# Fitting a helical minibinder to a Gnk2-like domain

A tryptophan lay on the face of a β-sheet, among other aromatic and aliphatic side chains, with loops around the edge. This was the binding site on our target, a Gnk2-like domain-containing protein from the Heliantheae alliance.

Target sequence: MVRYADNPNFGNIAEWGWFTPSATHAPTPANAGELEKALNDLSNQLKEKAKGVNNNRYGTGSINYGPGSKTLYAAMQCTRGMAIEECVKCLSDATNEIHKCCSKLRKTGGIVLSNKCSYWYEHFKFFP

Starting sequence of the 63-residue minibinder: SIEELWEELLKLAKNNPPLLRLVERMMKESKGGNERMLVSMLESLIQLFYNILNEEEEEEEEQ

A model of the two together, with the target as the first chain:
């Protein structure tokens, strides 16, 4: 019964949508391991921002990584009003999914979306 | 409706090339399939766009 807490079998609420919007043709010069580590580090930073006391559930940031000081930009968001623990878990799951679709393939950008949270990265700044 | 969600995303992205590029890619690649899942994803993306655009607006408040 606990397995139905989100009722995903009726609304498909836990399903993920995946898109690689900016650069599916040319992989980043960094190797996949460096990109994955950078996305993990940035994910941890953004999860801390999403835990904010003012119910922000949103964070943006950047990180320099790899030789040549490449800059990775990302945004993370959970649905407003989501419990902090649920948001952190969703963002952790989103990080795993973005590795599968995007960073393991060395894509220069990607976004993963569900009805609960999202994670978007690029090698250019898409936020102010 | 899903048409209304696409229209809202296009309006939000109108003057922001990175956002517009994302919306255009999603419109091209979102084929038939689970419409309810697509609606949920687009609603999430609308919230994300509002957050991004609010940050841009807040930086302009220097005026």
């Amino acid at each position: 019964m606990v397995r139905y807490a989100d009722n995903p079998n009726f609304g498909n609420i836990a399903e993920w949508g995946w898109f690689t919007p900016s650069a599916t043709h040319a992989p980043t010069p960094a190797n996949a391991g460096e990109l994955e580590k950078a996305l993990n580090d940035l994910s941890n930073q953004l999860k801390e921002k999403a835990k904010g006391v003012n119910n922000n559930r949103y964070g943006t940031g950047s990180i320099n990584y790899g030789p040549g000081s490449k800059t990775l930009y990302a945004a993370m968001q959970c649905t407003r009003g989501m419990a902090i623990e649920e948001c952190v878990k969703c963002l952790s799951d989103a990080t795993n999914e973005i590795h599968k679709c995007c960073s393991k393939l060395r894509k220069t950008g990607g976004i993963v979306l569900s009805n609960k949270c999202s994670y978007w990265y690029e090698h250019f700044k898409f936020f102010p | 409706s899903i048409e209304e969600l696409w229209e809202e995303l296009l309006k939000l992205a109108k003057n922001n090339p990175p956002l517009l590029r994302l919306v255009e890619r999603m419109m091209k690649e979102s084929k038939g399939g689970n419409e309810r899942m697509l609606v949920s994803m687009l609603e999430s993306l609308i919230q994300l766009f509002y957050n991004i655009l609010n940050e841009e607006e807040e930086e302009e408040e220097e005026q």

All structures and changes in binding were predicted by computation, and none was confirmed by measurement.

The binder met the target with its second and third helices, covering that tryptophan, Trp120, and its neighbours. At each step, a script made two swaps in the running best. Throughout, swapped residues belong to the binder, and the residues they touch belong to the target.

## Step 1: Arg36 to Asn, Glu55 to Leu

We began on helix 3, where Arg36 grazed the target's Gly11, and Glu55 brushed Tyr58, Thr60, Phe127 and Pro128. Versus the running best, the variant was predicted to be an equally good binder, so the starting design stayed.

Neither new residue held a steady contact, and the binder shifted. The old contacts were probably too light to be missed.

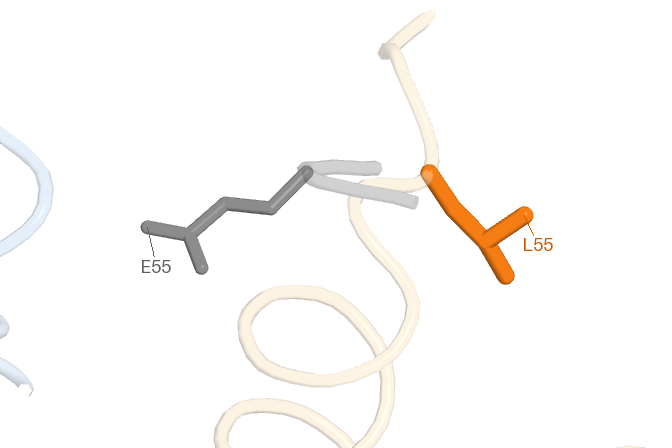
Glu55 to Leu, with the old binder overlaid on the new pose, the old side chain gray and the new orange; target residues, blue elsewhere, are too distant to appear. The close-ups each come from a single predicted structure, whose polar contacts are dashed; the text goes by what most predictions agree on, which may be fewer bonds.

## Step 2: Pro18 to Ala, Arg25 to Ile

On helix 2, Pro18 rested against the target's Phe124 and Phe126, and Arg25 against Pro21. Relative to the running best, this pair was expected to bind about the same, and it was set aside.

Both replacements kept those partners, and the binder's Gln47 picked up Thr79. Simple nonpolar contact apparently sufficed at both positions.

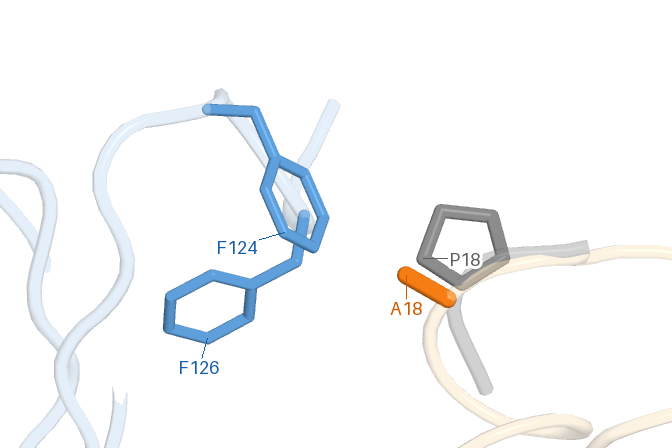
Pro18 to Ala, beside the target's Phe124 and Phe126.

## Step 3: Met26 to Val, Gln47 to Glu

Met26, on helix 2, leaned on the target's Phe19, while Gln47, on helix 3, lay against Gln77. Set against the running best, the computed affinity came out even, and neither swap was kept.

Valine still reached Phe19. Glu47 added a salt bridge to Arg80 and a hydrogen bond to its backbone, while the binder's Met37 lost Glu15. The cost of stripping water from the charges may have cancelled their attraction.

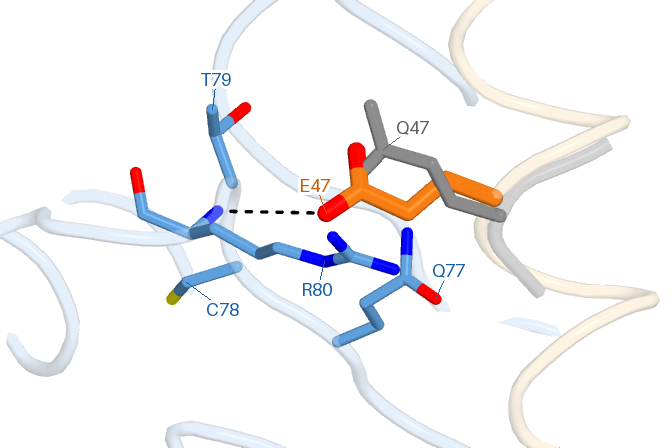
Gln47 to Glu, with the target's Gln77 through Arg80.

## Step 4: Leu22 to Met, Arg25 to Ile

Leu22, on helix 2, nestled against the target's Ile111 and Trp120, and Arg25 touched Pro21. The variant was modelled as about as good a binder as the running best, which stayed.

All those contacts survived. Flexible, nonpolar methionine presumably filled the space much as leucine had.

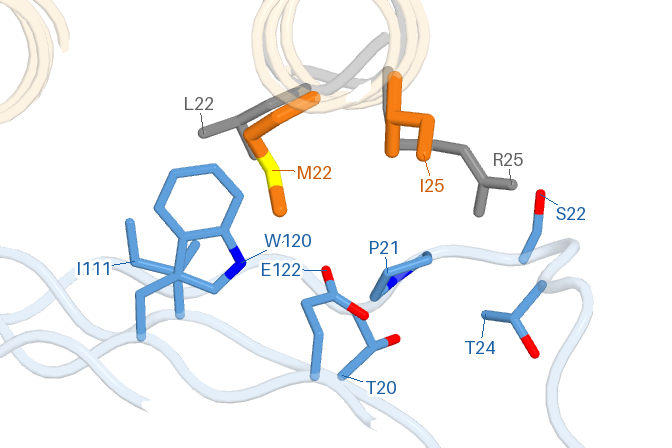
Leu22 to Met and Arg25 to Ile, near the target's Pro21, Ile111 and Trp120.

## Step 5: Leu22 to Val, Glu55 to Asp

Both swaps shortened a side chain: Leu22 on the target's Ile111 and Trp120, and Glu55 loosely beside Tyr58. Predicted binding stayed about the same, and the running best was unchanged.

Val22 held Trp120 but fell short of Ile111, while Asp55 settled against Tyr58. A smaller hydrophobic residue seemed tolerable at position 22, although the aspartate could have offset a loss.

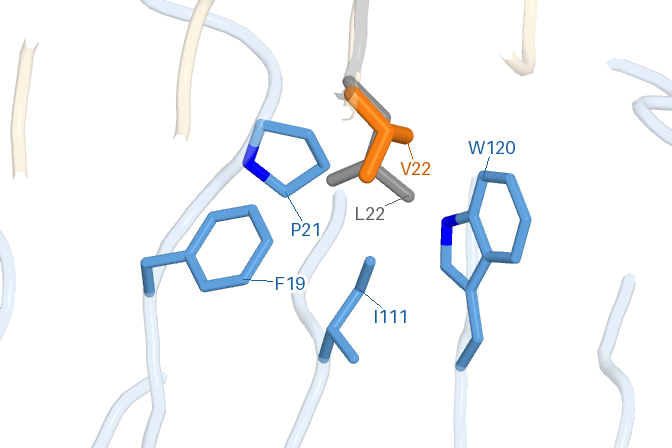
Leu22 to Val, among the target's Phe19, Pro21, Ile111 and Trp120.

## Step 6: Leu48 to Asn, Glu56 to Lys

On helix 3, Leu48 covered the target's Tyr58 and Gln77, its backbone hydrogen-bonding to the latter, and Glu56 touched Pro128. The computed affinity came out behind that of the running best, and the pair was dropped.

Asn48 kept only its packing against Gln77, and Lys56 found no lasting partner. The binder moved, pulling its Leu22 off Ile111 and Trp120. Losing nonpolar cover over Tyr58 was a plausible cause, though the charge reversal may have contributed.

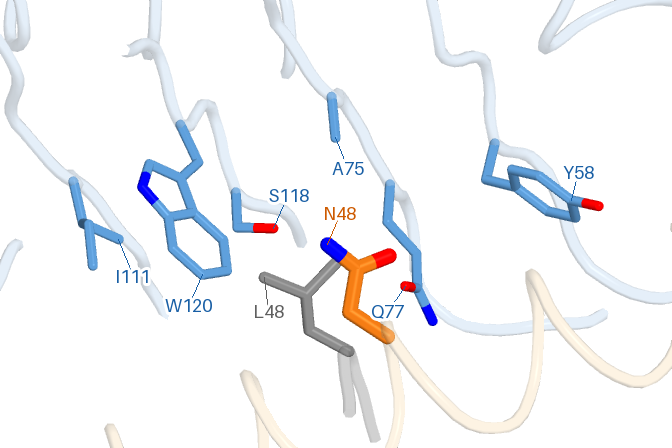
Leu48 to Asn, facing the target's Tyr58, Gln77 and Trp120.

## Step 7: Met26 to Tyr, Asn51 to Tyr

Met26 lay on the target's Phe19. Asn51, on helix 3, touched Tyr58 and hydrogen-bonded to Gln77. Versus the running best, the variant was predicted to be much the weaker binder, and it was discarded.

Tyr26 spread across Phe19, Thr20 and Pro21 and hydrogen-bonded to Glu122, while Tyr51 lost the bond to Gln77. The binder shifted, its Pro18 leaving Phe126, Leu22 leaving Ile111 and Glu29 leaving Phe19. One or both rings were probably too bulky for the original fit.

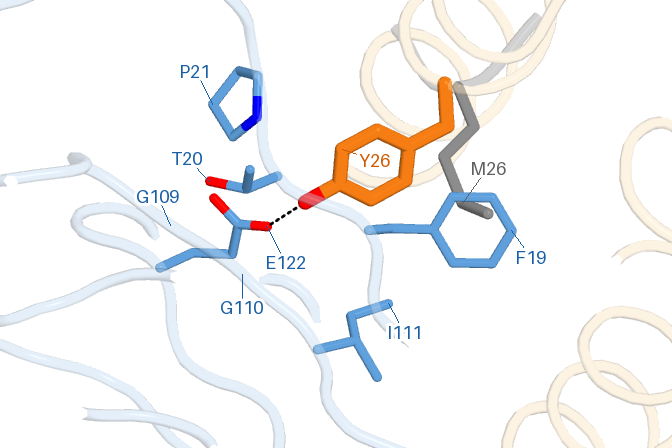
Met26 to Tyr, with the old binder overlaid on the new pose, near the target's Phe19, Thr20, Pro21 and Glu122.

## Step 8: Met41 to Phe, Ser44 to Lys

On helix 3, Met41 sat against the target's Gly17, Phe19 and Leu113, and Ser44 hydrogen-bonded to the backbone of Ser114. Relative to the running best, the pair was expected to bind worse and was not kept.

Phe41 reached further, to Phe10, Trp18 and Ile111, and Lys44 traded the Ser114 bond for one to Asn115. But the binder moved, its Leu22 losing Ile111 and its Met37 losing Glu15 and Trp16. The larger residues apparently made contacts at their neighbours' expense.

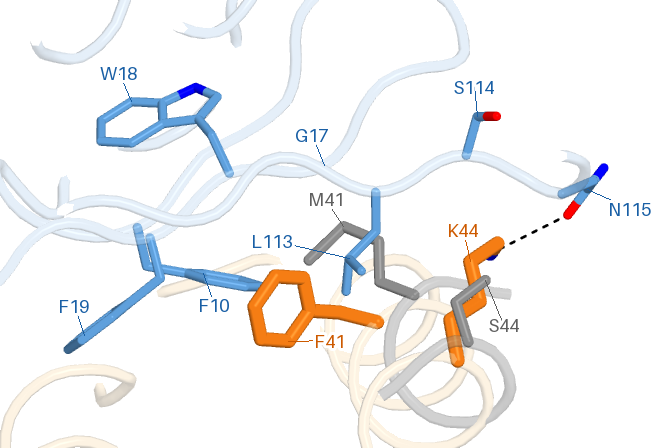
Met41 to Phe and Ser44 to Lys, around the target's Phe19, Leu113, Ser114 and Asn115.

## Step 9: Leu22 to Lys, Glu59 to Phe

Leu22 rested on the target's Ile111 and Trp120, whereas Glu59, late in helix 3, had no regular partner. The computed affinity came out far behind, so the running best stood.

Lys22 formed a salt bridge with Glu122 but left Trp120, and the pose changed. Phe59 remained unengaged. The likeliest problem was a charge where the tryptophan had enjoyed a hydrophobic neighbour.

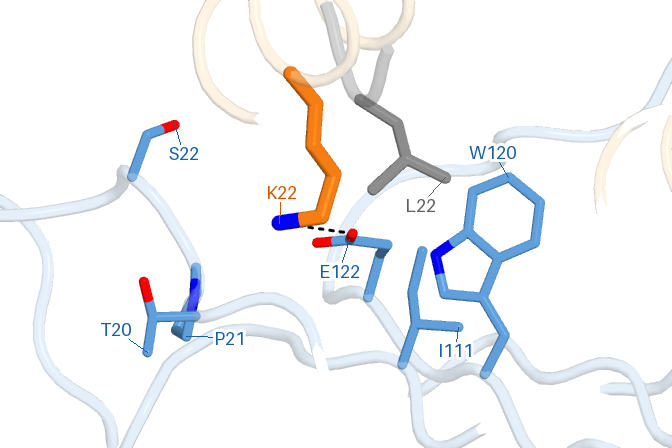
Leu22 to Lys, with the target's Ile111, Trp120 and Glu122.

## Step 10: Arg21 to Leu, Gln47 to Glu

Arg21, on helix 2, only skimmed the target's Phe124, and Gln47 lay against Gln77. The variant was predicted to be as good a binder as the running best, which remained in place.

Leu21 made no stable contact. Glu47 again bonded to the backbone of Arg80, this time without a salt bridge. Neither change seemed to disturb the central packing.

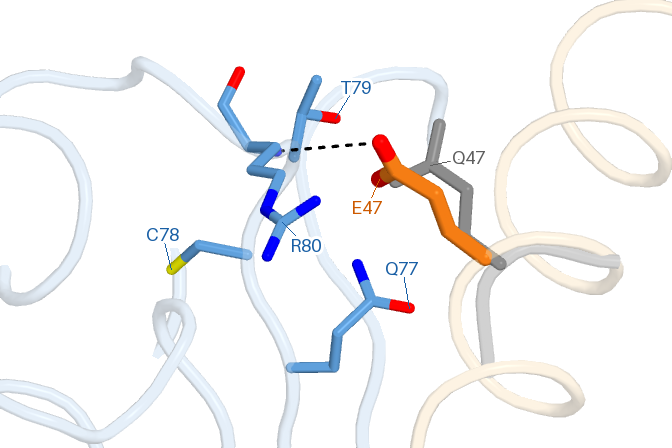
Gln47 to Glu, alongside the target's Gln77, Thr79 and Arg80.

## Step 11: Glu29 to Gln, Ser44 to Thr

Glu29, on helix 2, touched the target's Phe19, and Ser44 bonded to the backbone of Ser114. Relative to the running best, this pair was predicted to bind better, and both swaps were carried forward.

Thr44 preserved the hydrogen bond and added packing against Leu113 and Cys117, while Gln29 only brushed Phe19, Thr20 and Pro21. Elsewhere, the binder's Gln47 gained Thr79 and its Asn51 lost the bond to Gln77. Threonine's extra methyl group may have filled a small gap, but neither swap was tested alone.

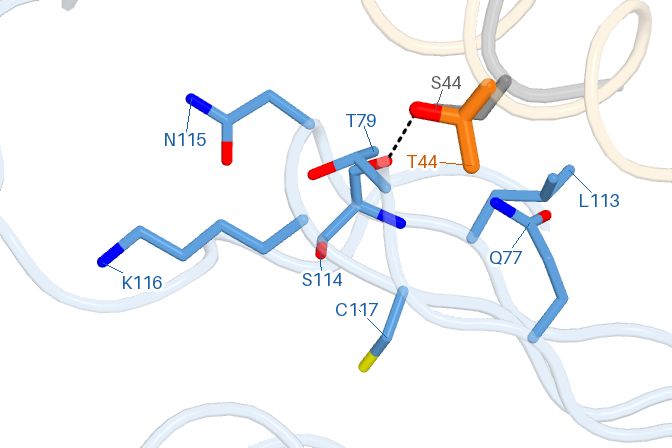
Ser44 to Thr, beside the target's Leu113, Ser114 and Cys117.

## Step 12: Leu19 to Met, Glu59 to Leu

In the new running best, Leu19 of helix 2 touched the target's Trp120, and Glu59 now reached Pro128. The variant's computed affinity came out even, and it was set aside.

Both replacements kept their partners, and the binder's Pro18, Met26 and Met41 gained some packing. Methionine again looked like a fair substitute for leucine beside the tryptophan.

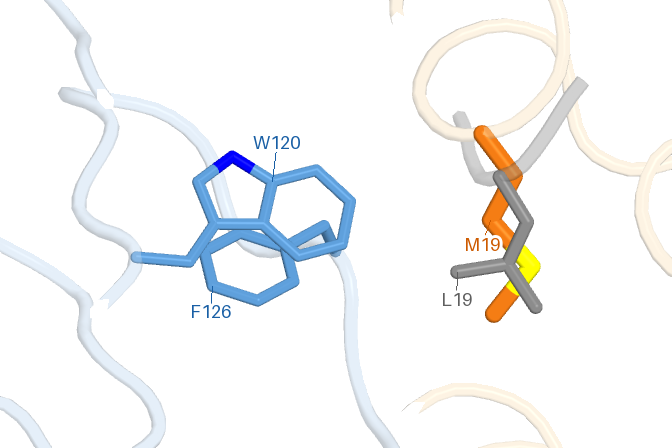
Leu19 to Met, next to the target's Trp120 and Phe126.

## Step 13: Met26 to His, Glu55 to Asp

Met26 now just grazed the target's Leu113, while Glu55 hydrogen-bonded to Tyr58 and touched Pro128. Versus the running best, the variant was modelled as a far weaker binder and was dropped.

His26 lay against Phe19. Asp55 still touched Tyr58 but lost the hydrogen bond and Pro128, and the binder's Gln47 lost Thr79. Aspartate had been tolerated in step 5, when there was no such bond to lose. Either that loss or a polar ring at position 26 could have been responsible.

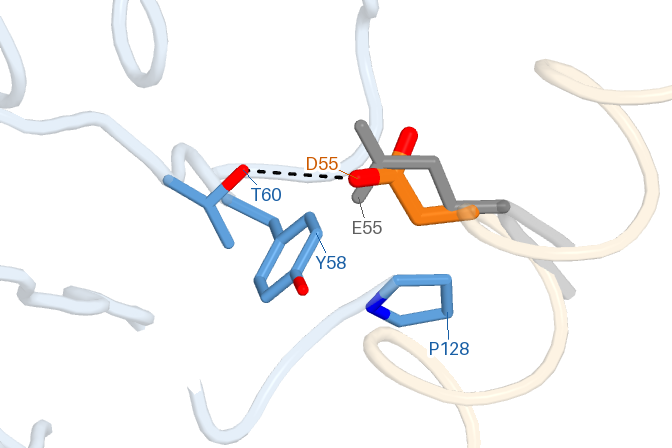
Glu55 to Asp, with the target's Tyr58, Thr60 and Pro128.

## Step 14: Arg25 to Phe, Met37 to Glu

Arg25 lightly touched the target's Ser22 and Glu122, and Met37, on helix 3, lay against Asp6 and Glu15. The pair was expected to bind worse than the running best and went no further.

Phe25 found Trp18 and Pro21, but Glu37 lost hold of the target, and the binder's Met41 left Gly17. The target's acidic residues probably repelled the new glutamate, though the phenylalanine may also have mattered.

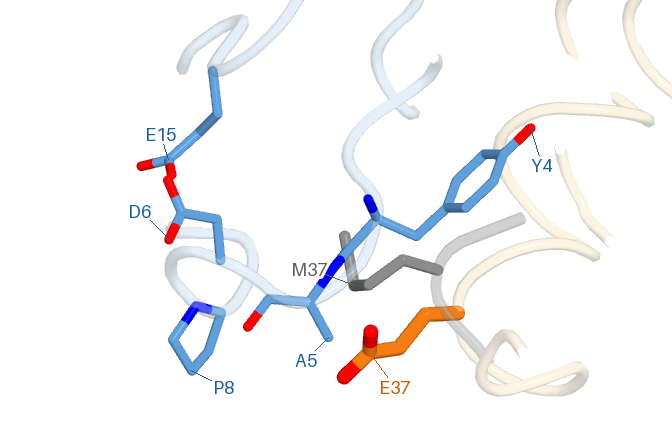
Met37 to Glu, near the target's Tyr4, Asp6 and Glu15.

## Step 15: Leu22 to His, Glu55 to Gln

Leu22 still sat on the target's Ile111 and Trp120, and Glu55 engaged Tyr58 and Pro128. Set against the running best, the predicted affinity came out far behind, and neither swap was kept.

His22 gave up both hydrophobic partners for a hydrogen bond to Glu122, and the binder's Pro18 lost Phe126. Gln55 bonded to Tyr58 and Thr60. As with lysine, a polar contact at position 22 seemed a poor trade, even though the binder's Leu48 and Phe49 now reached Trp120.

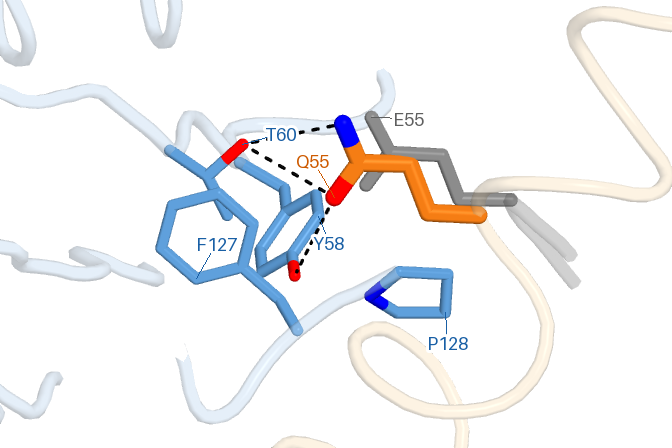
Glu55 to Gln, among the target's Tyr58, Thr60, Phe127 and Pro128.

## Step 16: Met26 to Val, Tyr50 to Glu

Met26 made only glancing contact with the target's Leu113, and Tyr50, on helix 3, had no consistent partner. The variant was predicted to be the stronger binder, and it became the running best.

Val26 settled on Phe19, and Glu50 formed a salt bridge with Arg80. The binder's Arg25 gained Phe19 and Thr20, and its Thr44 exchanged Leu113 for Thr79. Valine had brought no evident gain in step 3, which suggested that the new salt bridge helped, but the background and the accompanying swap both differed.

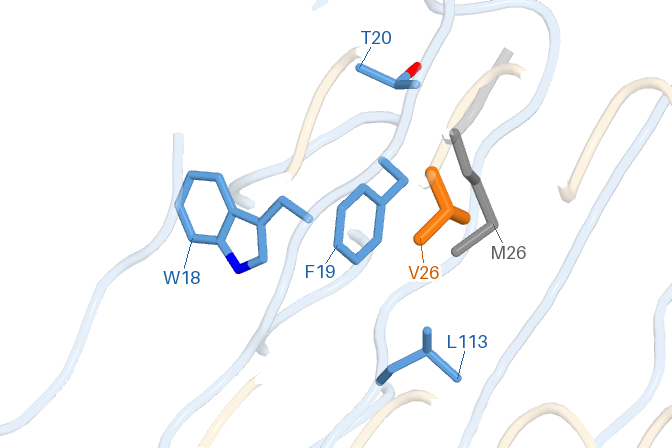
Met26 to Val, by the target's Trp18, Phe19, Thr20 and Leu113.

## Step 17: Gln47 to Glu, Ile52 to Phe

Gln47 touched the target's Thr79 and Arg80, bonding to the latter's backbone. Ile52, on helix 3, sat among Tyr58, Trp120, Phe126 and Phe127. Relative to the running best, the pair was expected to bind worse, and it was dropped.

Glu47 kept the same contacts, and Phe52 added Ala75 and Pro128, so the contacts alone did not explain the decline. Since Glu47 had been tolerated earlier, crowding by the new ring was the likelier cause.

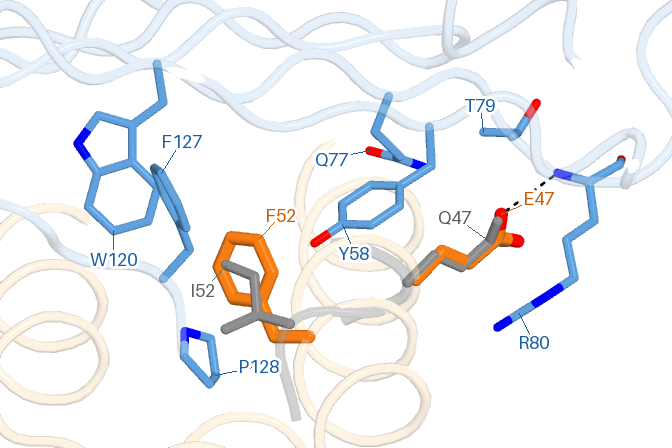
Ile52 to Phe and Gln47 to Glu, with the target's Tyr58, Arg80, Trp120 and Phe127.

## The resulting design

The best design overall came from step 16 and carried Met26 to Val, Glu29 to Gln, Ser44 to Thr and Tyr50 to Glu. It was predicted to bind far better than the start, with a confidently modelled interface.

Final sequence: SIEELWEELLKLAKNNPPLLRLVERVMKQSKGGNERMLVSMLETLIQLFENILNEEEEEEEEQ

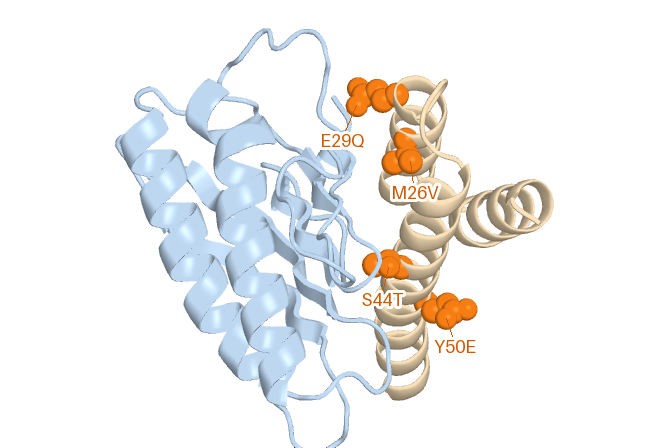
The final complex, with the target pale blue, the binder pale orange and the side chains that differ from the start as orange spheres.

## What this target wants from a binder

The predictions favored a core of moderately sized nonpolar side chains. The binder's Leu19, Leu22 and Ile52 surrounded the target's Trp120, with Pro18 on Phe124 and Phe126, Leu48 on Tyr58, and Met41 and Leu45 on Leu113. Position 22 accepted leucine, methionine or valine, and position 26 suited valine or methionine near the target's Phe19.

Around that core, they favored a small hydroxyl-bearing residue at binder position 44 for the backbone of Ser114, glutamate at 50 for Arg80, and perhaps enough length at 55 to bond with Tyr58.

They disfavored variants with polar residues at binder positions 22 or 48, an acid at 37, lysine at 44, or rings at 26, 41, 51 or 52, although paired swaps left individual blame uncertain. New contacts generally failed to improve predicted binding when they came at the cost of the existing hydrophobic fit.